# Fitting a minibinder to a Methylobacterium lysozyme inhibitor

A surface that mixes oily side chains, acidic groups and exposed backbone asks for several kinds of chemistry at once. A binder has to cover the nonpolar patches without stranding a charge, and it has to find partners for polar groups that give up their water. This was the problem posed by a site on an Ivy family c-type lysozyme inhibitor from Methylobacterium. Nothing was measured in the lab: every structure and outcome here is a computational prediction.

The target sequence: MRTLLAALFLAATAGEAVAADVYLFDLLHRPDYKRAYSAMLKSNPALPKWVAAYSRTLNGPSQAAKDISADGETYLLADVCKVHDCMDHKLQVIFSPDGRQAWGRLYENGNISWIGRPSPGLRKAAEQIEF

The starting minibinder, 75 residues long: SKEARKKFKRVYDKLAELLKEDSELFKFFEQLLDFLSISTAKSEEFVKQVEKLKSPEEAEKLLEEVEEKYKIKAN

Predicted starting complex, target first:
Amino acid sequence: MRTLLAALFLAATAGEAVAADVYLFDLLHRPDYKRAYSAMLKSNPALPKWVAAYSRTLNGPSQAAKDISADGETYLLADVCKVHDCMDHKLQVIFSPDGRQAWGRLYENGNISWIGRPSPGLRKAAEQIEF
Amino acid sequence: SKEARKKFKRVYDKLAELLKEDSELFKFFEQLLDFLSISTAKSEEFVKQVEKLKSPEEAEKLLEEVEEKYKIKAN
């Protein structure tokens, strides 16, 4: 008789698992993601200072990271914008499935450019995502 | 920016009716509109919600709801 309530509660809790949201500033606390971001910055030395500094400052609004699919793989897209200038200064960062590579999609004053050279499939998938 | 204010004129006029223009709440709405401009869908939804506001208290509640709904955070 002592275990009947426990069985009912176990059945109720099985469907209540909740995944926590992850943000770019969370990812950059992880060594592999931080190294990937830093390597991405090195690929283009002429990046805006707010982009180059972000791995150190972690300063800027972000949306929760989301999965995107390309070429049979699942990539992670995160973003950040420039504090107080989000309308004109937006960065999407895409991480490889293992978190060891990163590419950037940068919006600066109406211009869109890529940081790094993602595959054509990944590029096409990322370009479907609004900034 | 001036372009954002032109685009959201009805929203700014509505907020000016509800709030003091120099209030911290009014300034926060300005920043939130700037932030949400990253998405046409999110900005259009936000505009519709602002147009329904009847009080400063509802405006404060809307800001909290928007941040949670769109999963926007700063460190």

The binder's second helix presented Asp34, Phe35, Ser37 and Ile38 to a region that included the target's Pro61, Cys86 and Met87. The binder's tail, from Lys71 to Asn75, lay along the target's Asp21, Tyr23 and Phe25. A script chose the substitutions, and each variant was compared with the parent sequence, meaning the best design up to that point.

## Tryptophan in place of Ser37

With tryptophan in place of Ser37, in the binder's second helix, the modelled interface held level. Both side chains rested against the target's Met87, and the binder's Asp34 added a hydrogen bond to the backbone of target Asp85. An aromatic ring is a natural partner for methionine, but the extra bulk brought no advantage, and serine stayed.

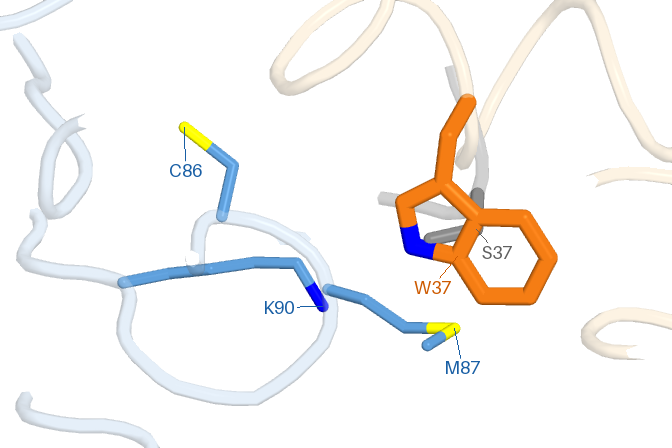
Tryptophan in place of Ser37 near the target's Cys86, Met87 and Lys90, with the old side chain gray, the new one orange and target residues blue. Throughout, dashed lines are the polar contacts of just the one model drawn; the text follows the consensus of the predictions, so the two can differ.

## Threonine in place of Asp34

Threonine in place of Asp34, on the same helix, left the modelled interface about as it was. Aspartate had hydrogen-bonded to the backbone of the target's Cys86, whereas threonine simply leaned on that residue. The binder's Ala4 also left target Met87. Packing may have compensated for the lost bond, but the substitution was not kept.

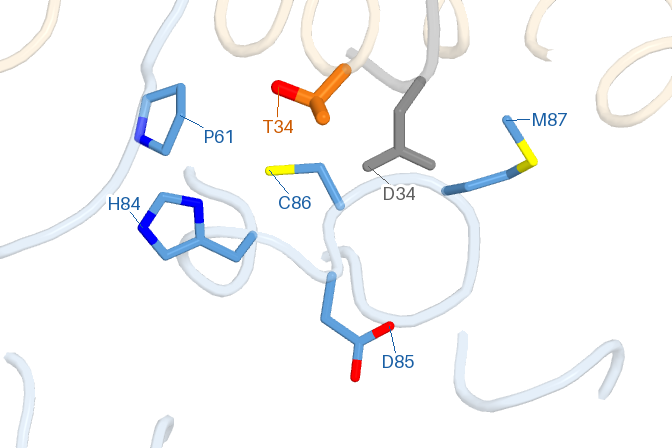
Threonine in place of Asp34, beside the target's His84, Asp85 and Cys86.

## Threonine in place of Ser39

Putting threonine in place of Ser39, in the loop after that helix, made no real difference to the modelled interface. Either residue only grazed the target's Glu130 and Phe131, so the added methyl group had little to cover. The parent sequence was retained.

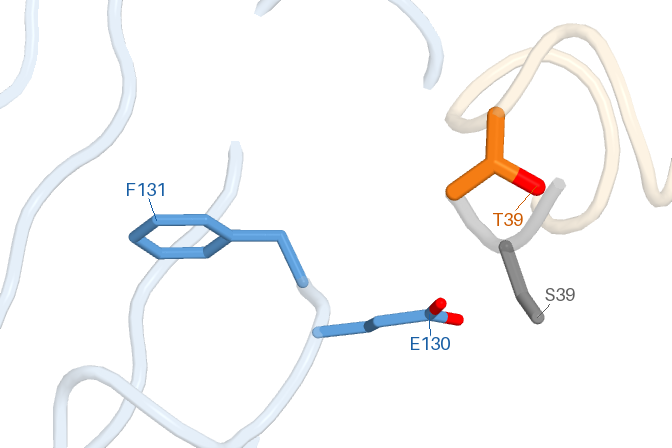
Threonine in place of Ser39, with the target's Glu130 and Phe131.

## Aspartate, arginine and lysine in place of Ser39, Lys71 and Ile72

This variant combined aspartate in place of Ser39, arginine in place of Lys71 and lysine in place of Ile72. The modelled interface deteriorated, and the variant was discarded. In the parent sequence, Lys71 had formed a salt bridge with the target's Asp21 and hydrogen bonds involving target Tyr23 and Ala64. The variant could not be placed reliably on the target, so its contacts were unknown and no single substitution could be blamed.

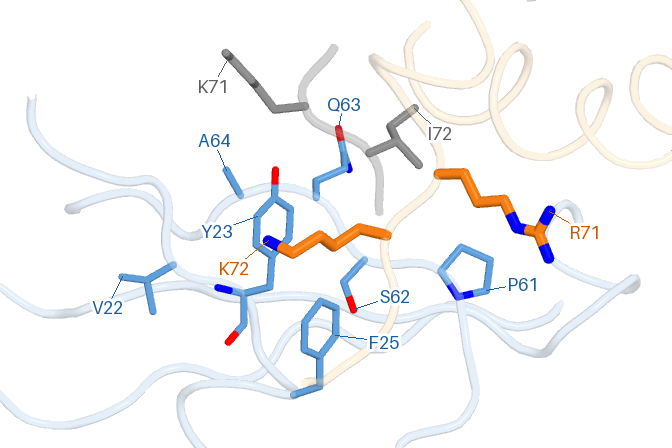
Arginine in place of Lys71 and lysine in place of Ile72, laid onto the parent's pose near the target's Tyr23, Ser62 and Ala64.

## Valine, phenylalanine and threonine in place of Gln31, Lys71 and Ile72

The modelled interface deteriorated with valine in place of Gln31, phenylalanine in place of Lys71 and threonine in place of Ile72. Again the binder's placement was uncertain. Phenylalanine cannot form a salt bridge with the target's Asp21, a plausible cost, though the accompanying helix and tail substitutions could also have mattered. None was carried forward.

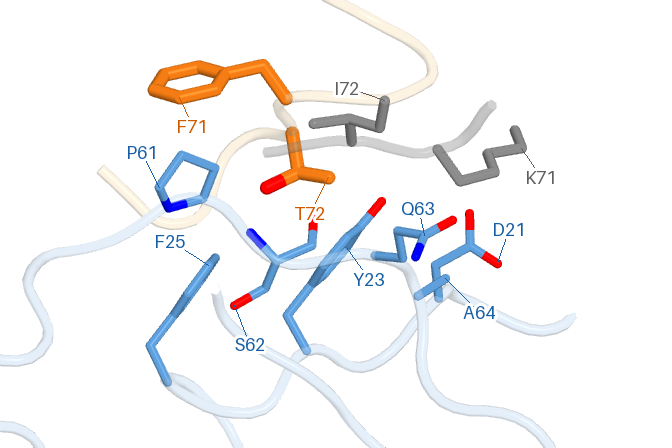
Phenylalanine in place of Lys71 and threonine in place of Ile72, laid onto the parent's pose near the target's Asp21, Tyr23 and Ala64.

## Isoleucine in place of Thr40

Isoleucine in place of Thr40, at the start of the binder's third helix, had little effect on the modelled interface. Threonine had only brushed the target's Glu130, and the more hydrophobic isoleucine found no lasting partner. Threonine remained.

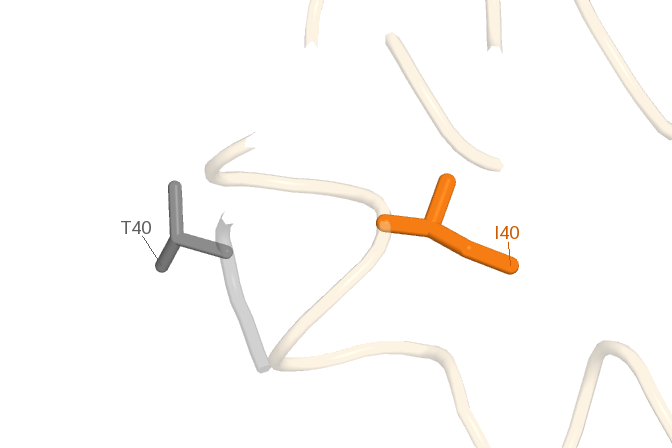
Isoleucine in place of Thr40, with the old binder laid onto the new pose and no target residue near enough to draw.

## Glutamate, serine and valine in place of Ser23, Asp34 and Ala74

Together, glutamate in place of Ser23, serine in place of Asp34 and valine in place of Ala74 left the modelled interface essentially unchanged. The new glutamate made no steady contact. Serine, like threonine earlier, traded the hydrogen bond to the target's Cys86 for packing. Valine settled against target Pro61, a good nonpolar match, but the neighbouring tail residues Lys71 and Asn75 each gave up some packing. The parent sequence stood.

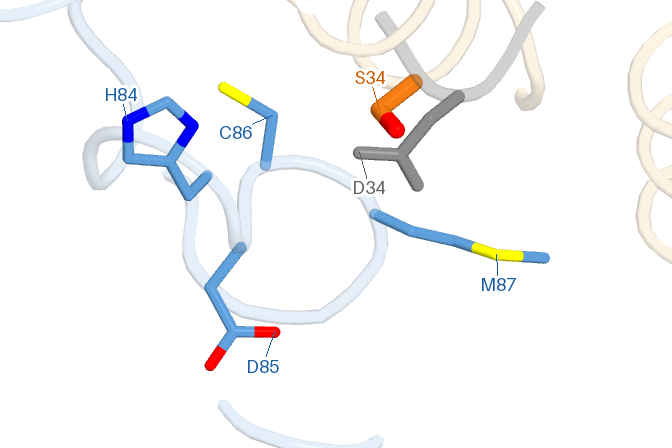
Serine in place of Asp34, near the target's His84, Asp85, Cys86 and Met87.

## Lysine, glutamine and valine in place of Ser23, Phe28 and Ile72

With lysine in place of Ser23, glutamine in place of Phe28 and valine in place of Ile72, the modelled interface improved. Positions 23 and 28, in the second helix, had no stable target contact before or after, and position 72 still only skimmed the target.

The gains appeared elsewhere. The binder's Glu30 met the target's His84, and its Gln31 hydrogen-bonded to target Asn59 and the backbone of Gly60, although Lys71 lost some of its hold. This suggested an indirect effect that could not be assigned to any one substitution. All three entered the parent sequence.

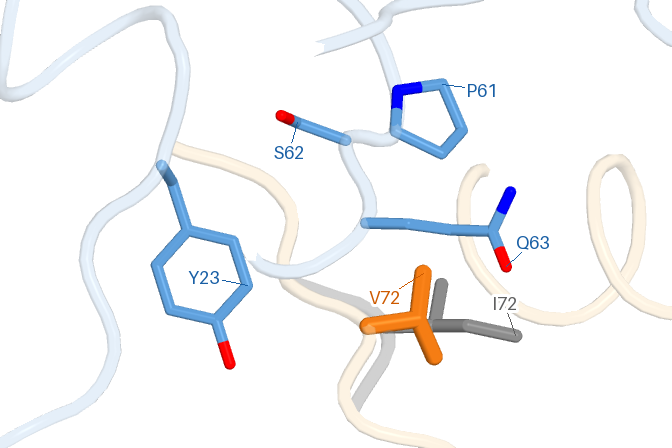
Valine in place of Ile72, alongside the target's Tyr23, Pro61, Ser62 and Gln63.

## Lysine in place of Glu64

Lysine in place of Glu64, in the binder's fourth helix, improved the modelled interface and was kept. Neither residue engaged the target directly. The backbone of the target's Gly60 switched hydrogen-bond partners, from the binder's Gln31 to the backbone of its Asn75. Added positive charge might suit a site with several aspartates, but the contacts did not establish a cause.

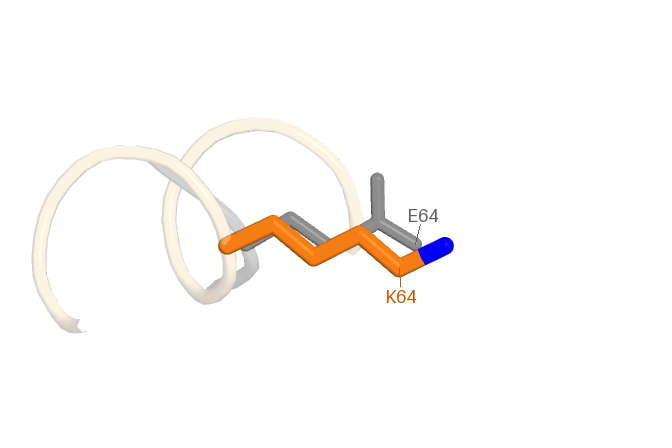
Lysine in place of Glu64, with no target residue close enough to draw.

## Glutamate in place of Ser37

Glutamate in place of Ser37 made the modelled interface deteriorate sharply. In this parent sequence serine only lightly met the target's Met87. Glutamate pressed against it, while the binder's Glu30 lost target His84. Since tryptophan had been tolerated in the starting design, size alone seemed an unlikely cause. A carboxylate beside a nonpolar methionine, near the target's acidic Asp85 and Asp88, was a likelier problem. Serine was retained.

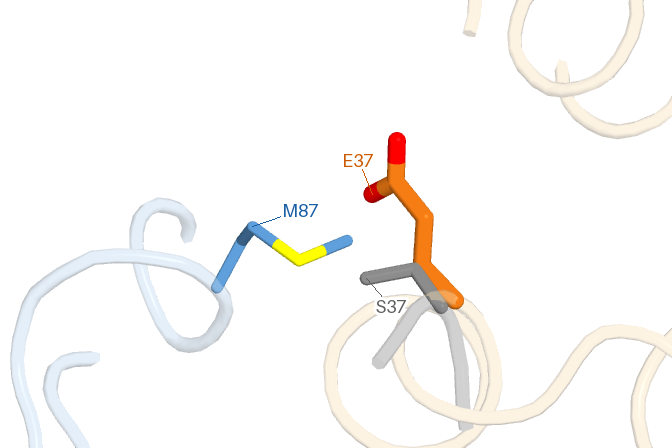
Glutamate in place of Ser37, next to the target's Met87.

## Asparagine in place of Lys71

A large deterioration of the modelled interface followed from asparagine in place of Lys71, in the tail. The backbone hydrogen bond with the target's Ala64 survived, but the short, neutral side chain could not keep the salt bridge to target Asp21. Even relief of a like-charge encounter between that aspartate and the binder's Glu68 did not compensate. The ion pair appeared important, and lysine stayed.

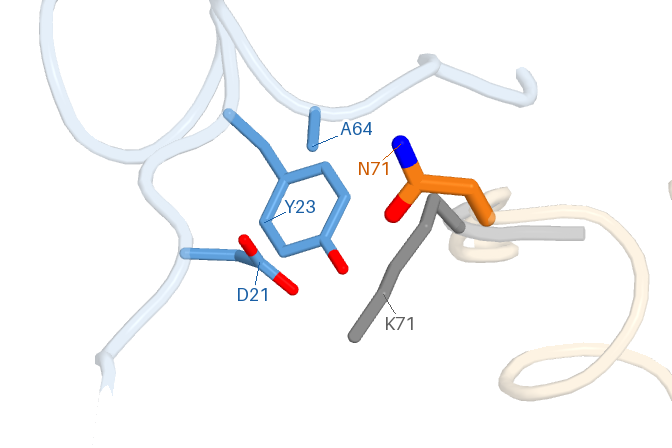
Asparagine in place of Lys71, with the target's Asp21, Tyr23 and Ala64.

## Glutamate in place of Lys69

The modelled interface improved with glutamate in place of Lys69, in the fourth helix. Neither side chain had a steady target partner, but the binder shifted its pose. Its Arg5 formed a salt bridge with the target's Asp88, its Phe8 reached target Met87, and its Ser37 met target Cys86. Meanwhile the binder's Glu30 and Gln31 let go.

The new pose recruited the first helix, though the contacts did not reveal why it arose. This charge reversal ran opposite to the one at position 64, arguing against a simple preference for positive charge. The variant became the parent sequence.

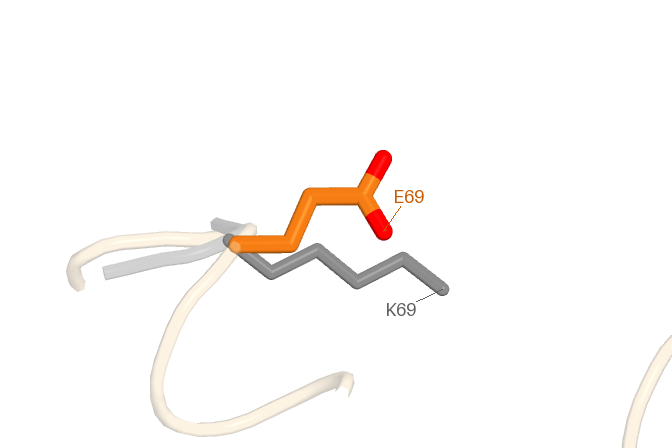
Glutamate in place of Lys69, with no target residue within drawing range.

## Arginine in place of Gln31

With arginine in place of Gln31, in the second helix, the modelled interface deteriorated markedly. Glutamine no longer had a persistent target contact in the shifted pose, and arginine gained none, so the contacts left this result unexplained. The substitution was dropped.

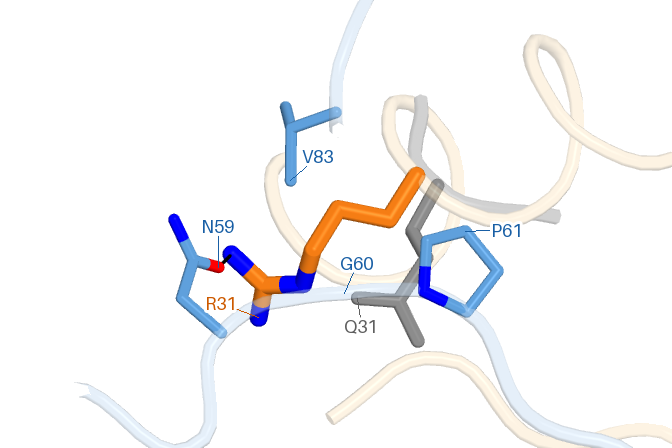
Arginine in place of Gln31, with the old binder laid onto the new pose, near the target's Asn59, Gly60, Pro61 and Val83.

## Alanine in place of Ser37

Alanine in place of Ser37 caused a steep deterioration of the modelled interface and was rejected. By now serine nestled against the target's Cys86 and Met87, and its backbone hydrogen-bonded to target Lys90. Alanine kept only a glancing contact with Met87. The binder's Phe8 and Ile38 also lost packing, while its Glu30 and Gln31 returned to the target. Removing the hydroxyl may have unseated the helix from its newer pose, a demand that need not have applied when tryptophan was tried.

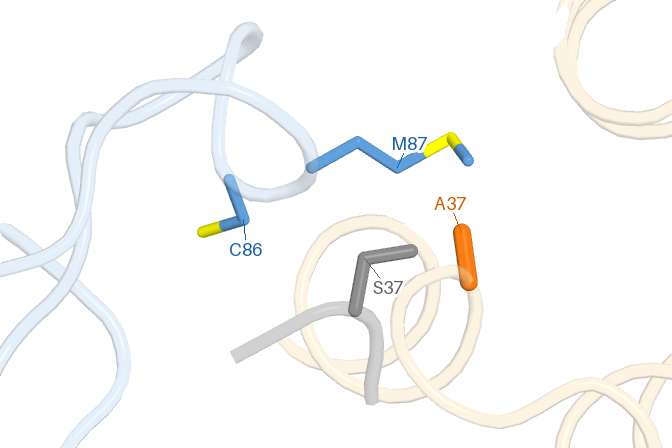
Alanine in place of Ser37, beside the target's Cys86 and Met87.

## Glutamine in place of Arg5

When the first helix carried glutamine in place of Arg5, the modelled interface deteriorated severely. Arginine's salt bridge to the target's Asp88 vanished, and the neutral glutamine found no replacement. A backbone hydrogen bond between the binder's Thr40 and target Phe131 went too. The charge pair probably helped to hold the pose, and arginine was kept.

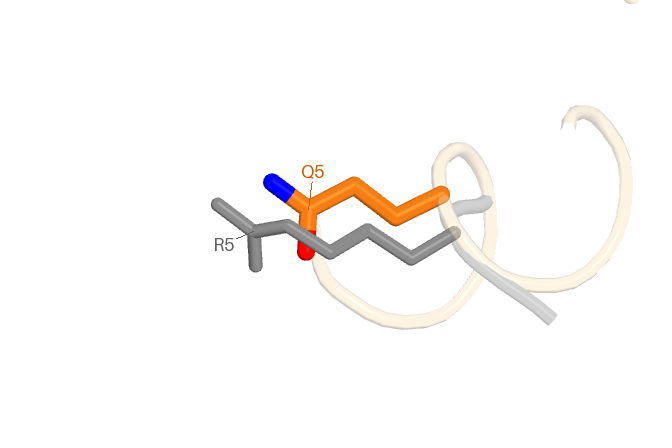
Glutamine in place of Arg5, with the old binder laid onto the new pose and no target residue close enough to show.

## Glutamate in place of Lys2

Glutamate in place of Lys2 scarcely altered the modelled interface. Although on the same helix as Arg5, this binder position had no steady target contact with either charge. The parent sequence was left alone.

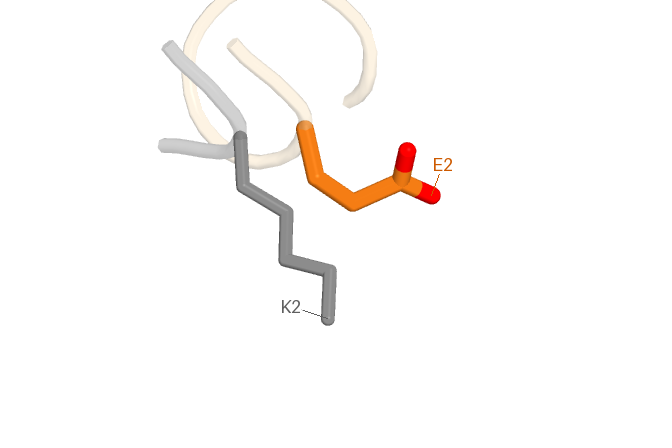
Glutamate in place of Lys2, with no target residue near enough to appear.

## Arginine in place of Lys73

Arginine in place of Lys73, in the tail, led the modelled interface to deteriorate greatly. Like lysine, it lay against the target's Tyr23 and Phe25 and kept the backbone hydrogen bond with target Ser62. Farther away, the binder's Asp34 lost contacts with target Asp85 and Cys86, while its Ile38 gained Cys86. The broader guanidinium group may have nudged the whole binder, but the local contacts did not account for the loss. Lysine remained.

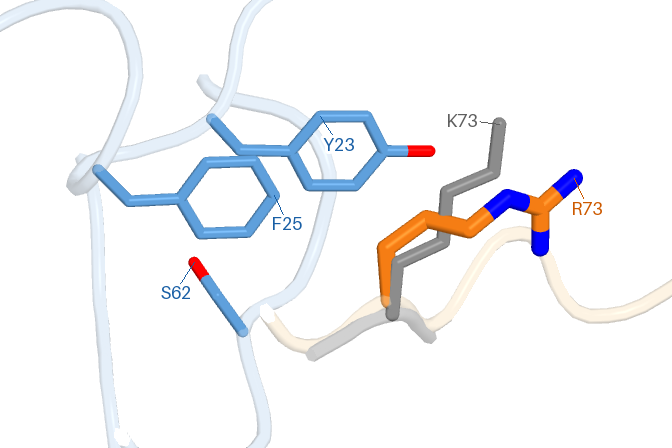
Arginine in place of Lys73, with the target's Tyr23, Phe25 and Ser62.

## The final design

The best design overall had lysine in place of Ser23, glutamine in place of Phe28, lysine in place of Glu64, glutamate in place of Lys69 and valine in place of Ile72. Its modelled interface was greatly improved over the start and was predicted with confidence. None of the substituted residues was a main contact, so they appeared to act through the rest of the binder.

The final sequence: SKEARKKFKRVYDKLAELLKEDKELFKQFEQLLDFLSISTAKSEEFVKQVEKLKSPEEAEKLLKEVEEEYKVKAN

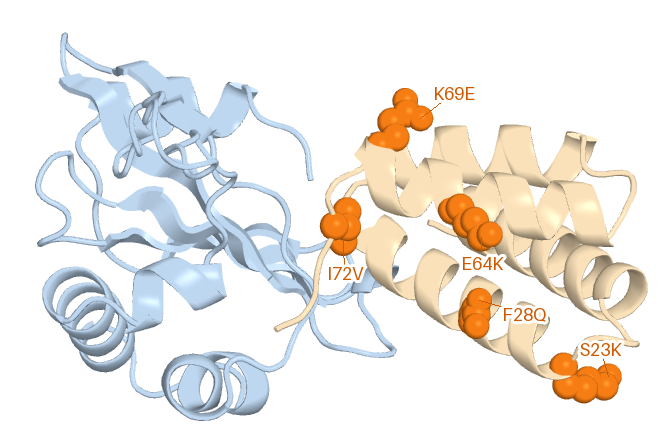
The whole final complex, with the target pale blue, the binder pale orange and side chains that differ from the start as orange spheres.

## What this target wants from a binder

The predictions favored positive side chains facing the target's aspartates: binder Arg5 opposite Asp88, and binder Lys71 opposite Asp21. In the tail they favored lysine at position 73, its long chain lying against the target's Tyr23 and Phe25, with Asn75 alongside.

At the centre, they favored serine at binder position 37, against the target's Cys86 and Met87. The binder's Asp34 hydrogen-bonded to the target backbone from His84 to Cys86, though small neutral polar residues had been tolerated there in the starting design. Nonpolar cover came from binder Phe8 on target Met87, Phe35 on Pro61, and Ile38 on Ser62, Gln63 and the strand from Asp79 to Cys81. The binder's Thr40 and Lys42 added hydrogen bonds to target Phe131 and Gln63. Phe8, Phe35, Ile38, Lys42 and Asn75 were never varied, so their value was inferred from contacts alone.

The predictions argued against neutral amides at binder positions 5 and 71, glutamate or alanine at 37, and arginine at 31 or 73. Extra hydrophobic bulk at 37, 39 or 40 brought no predicted gain in the starting design.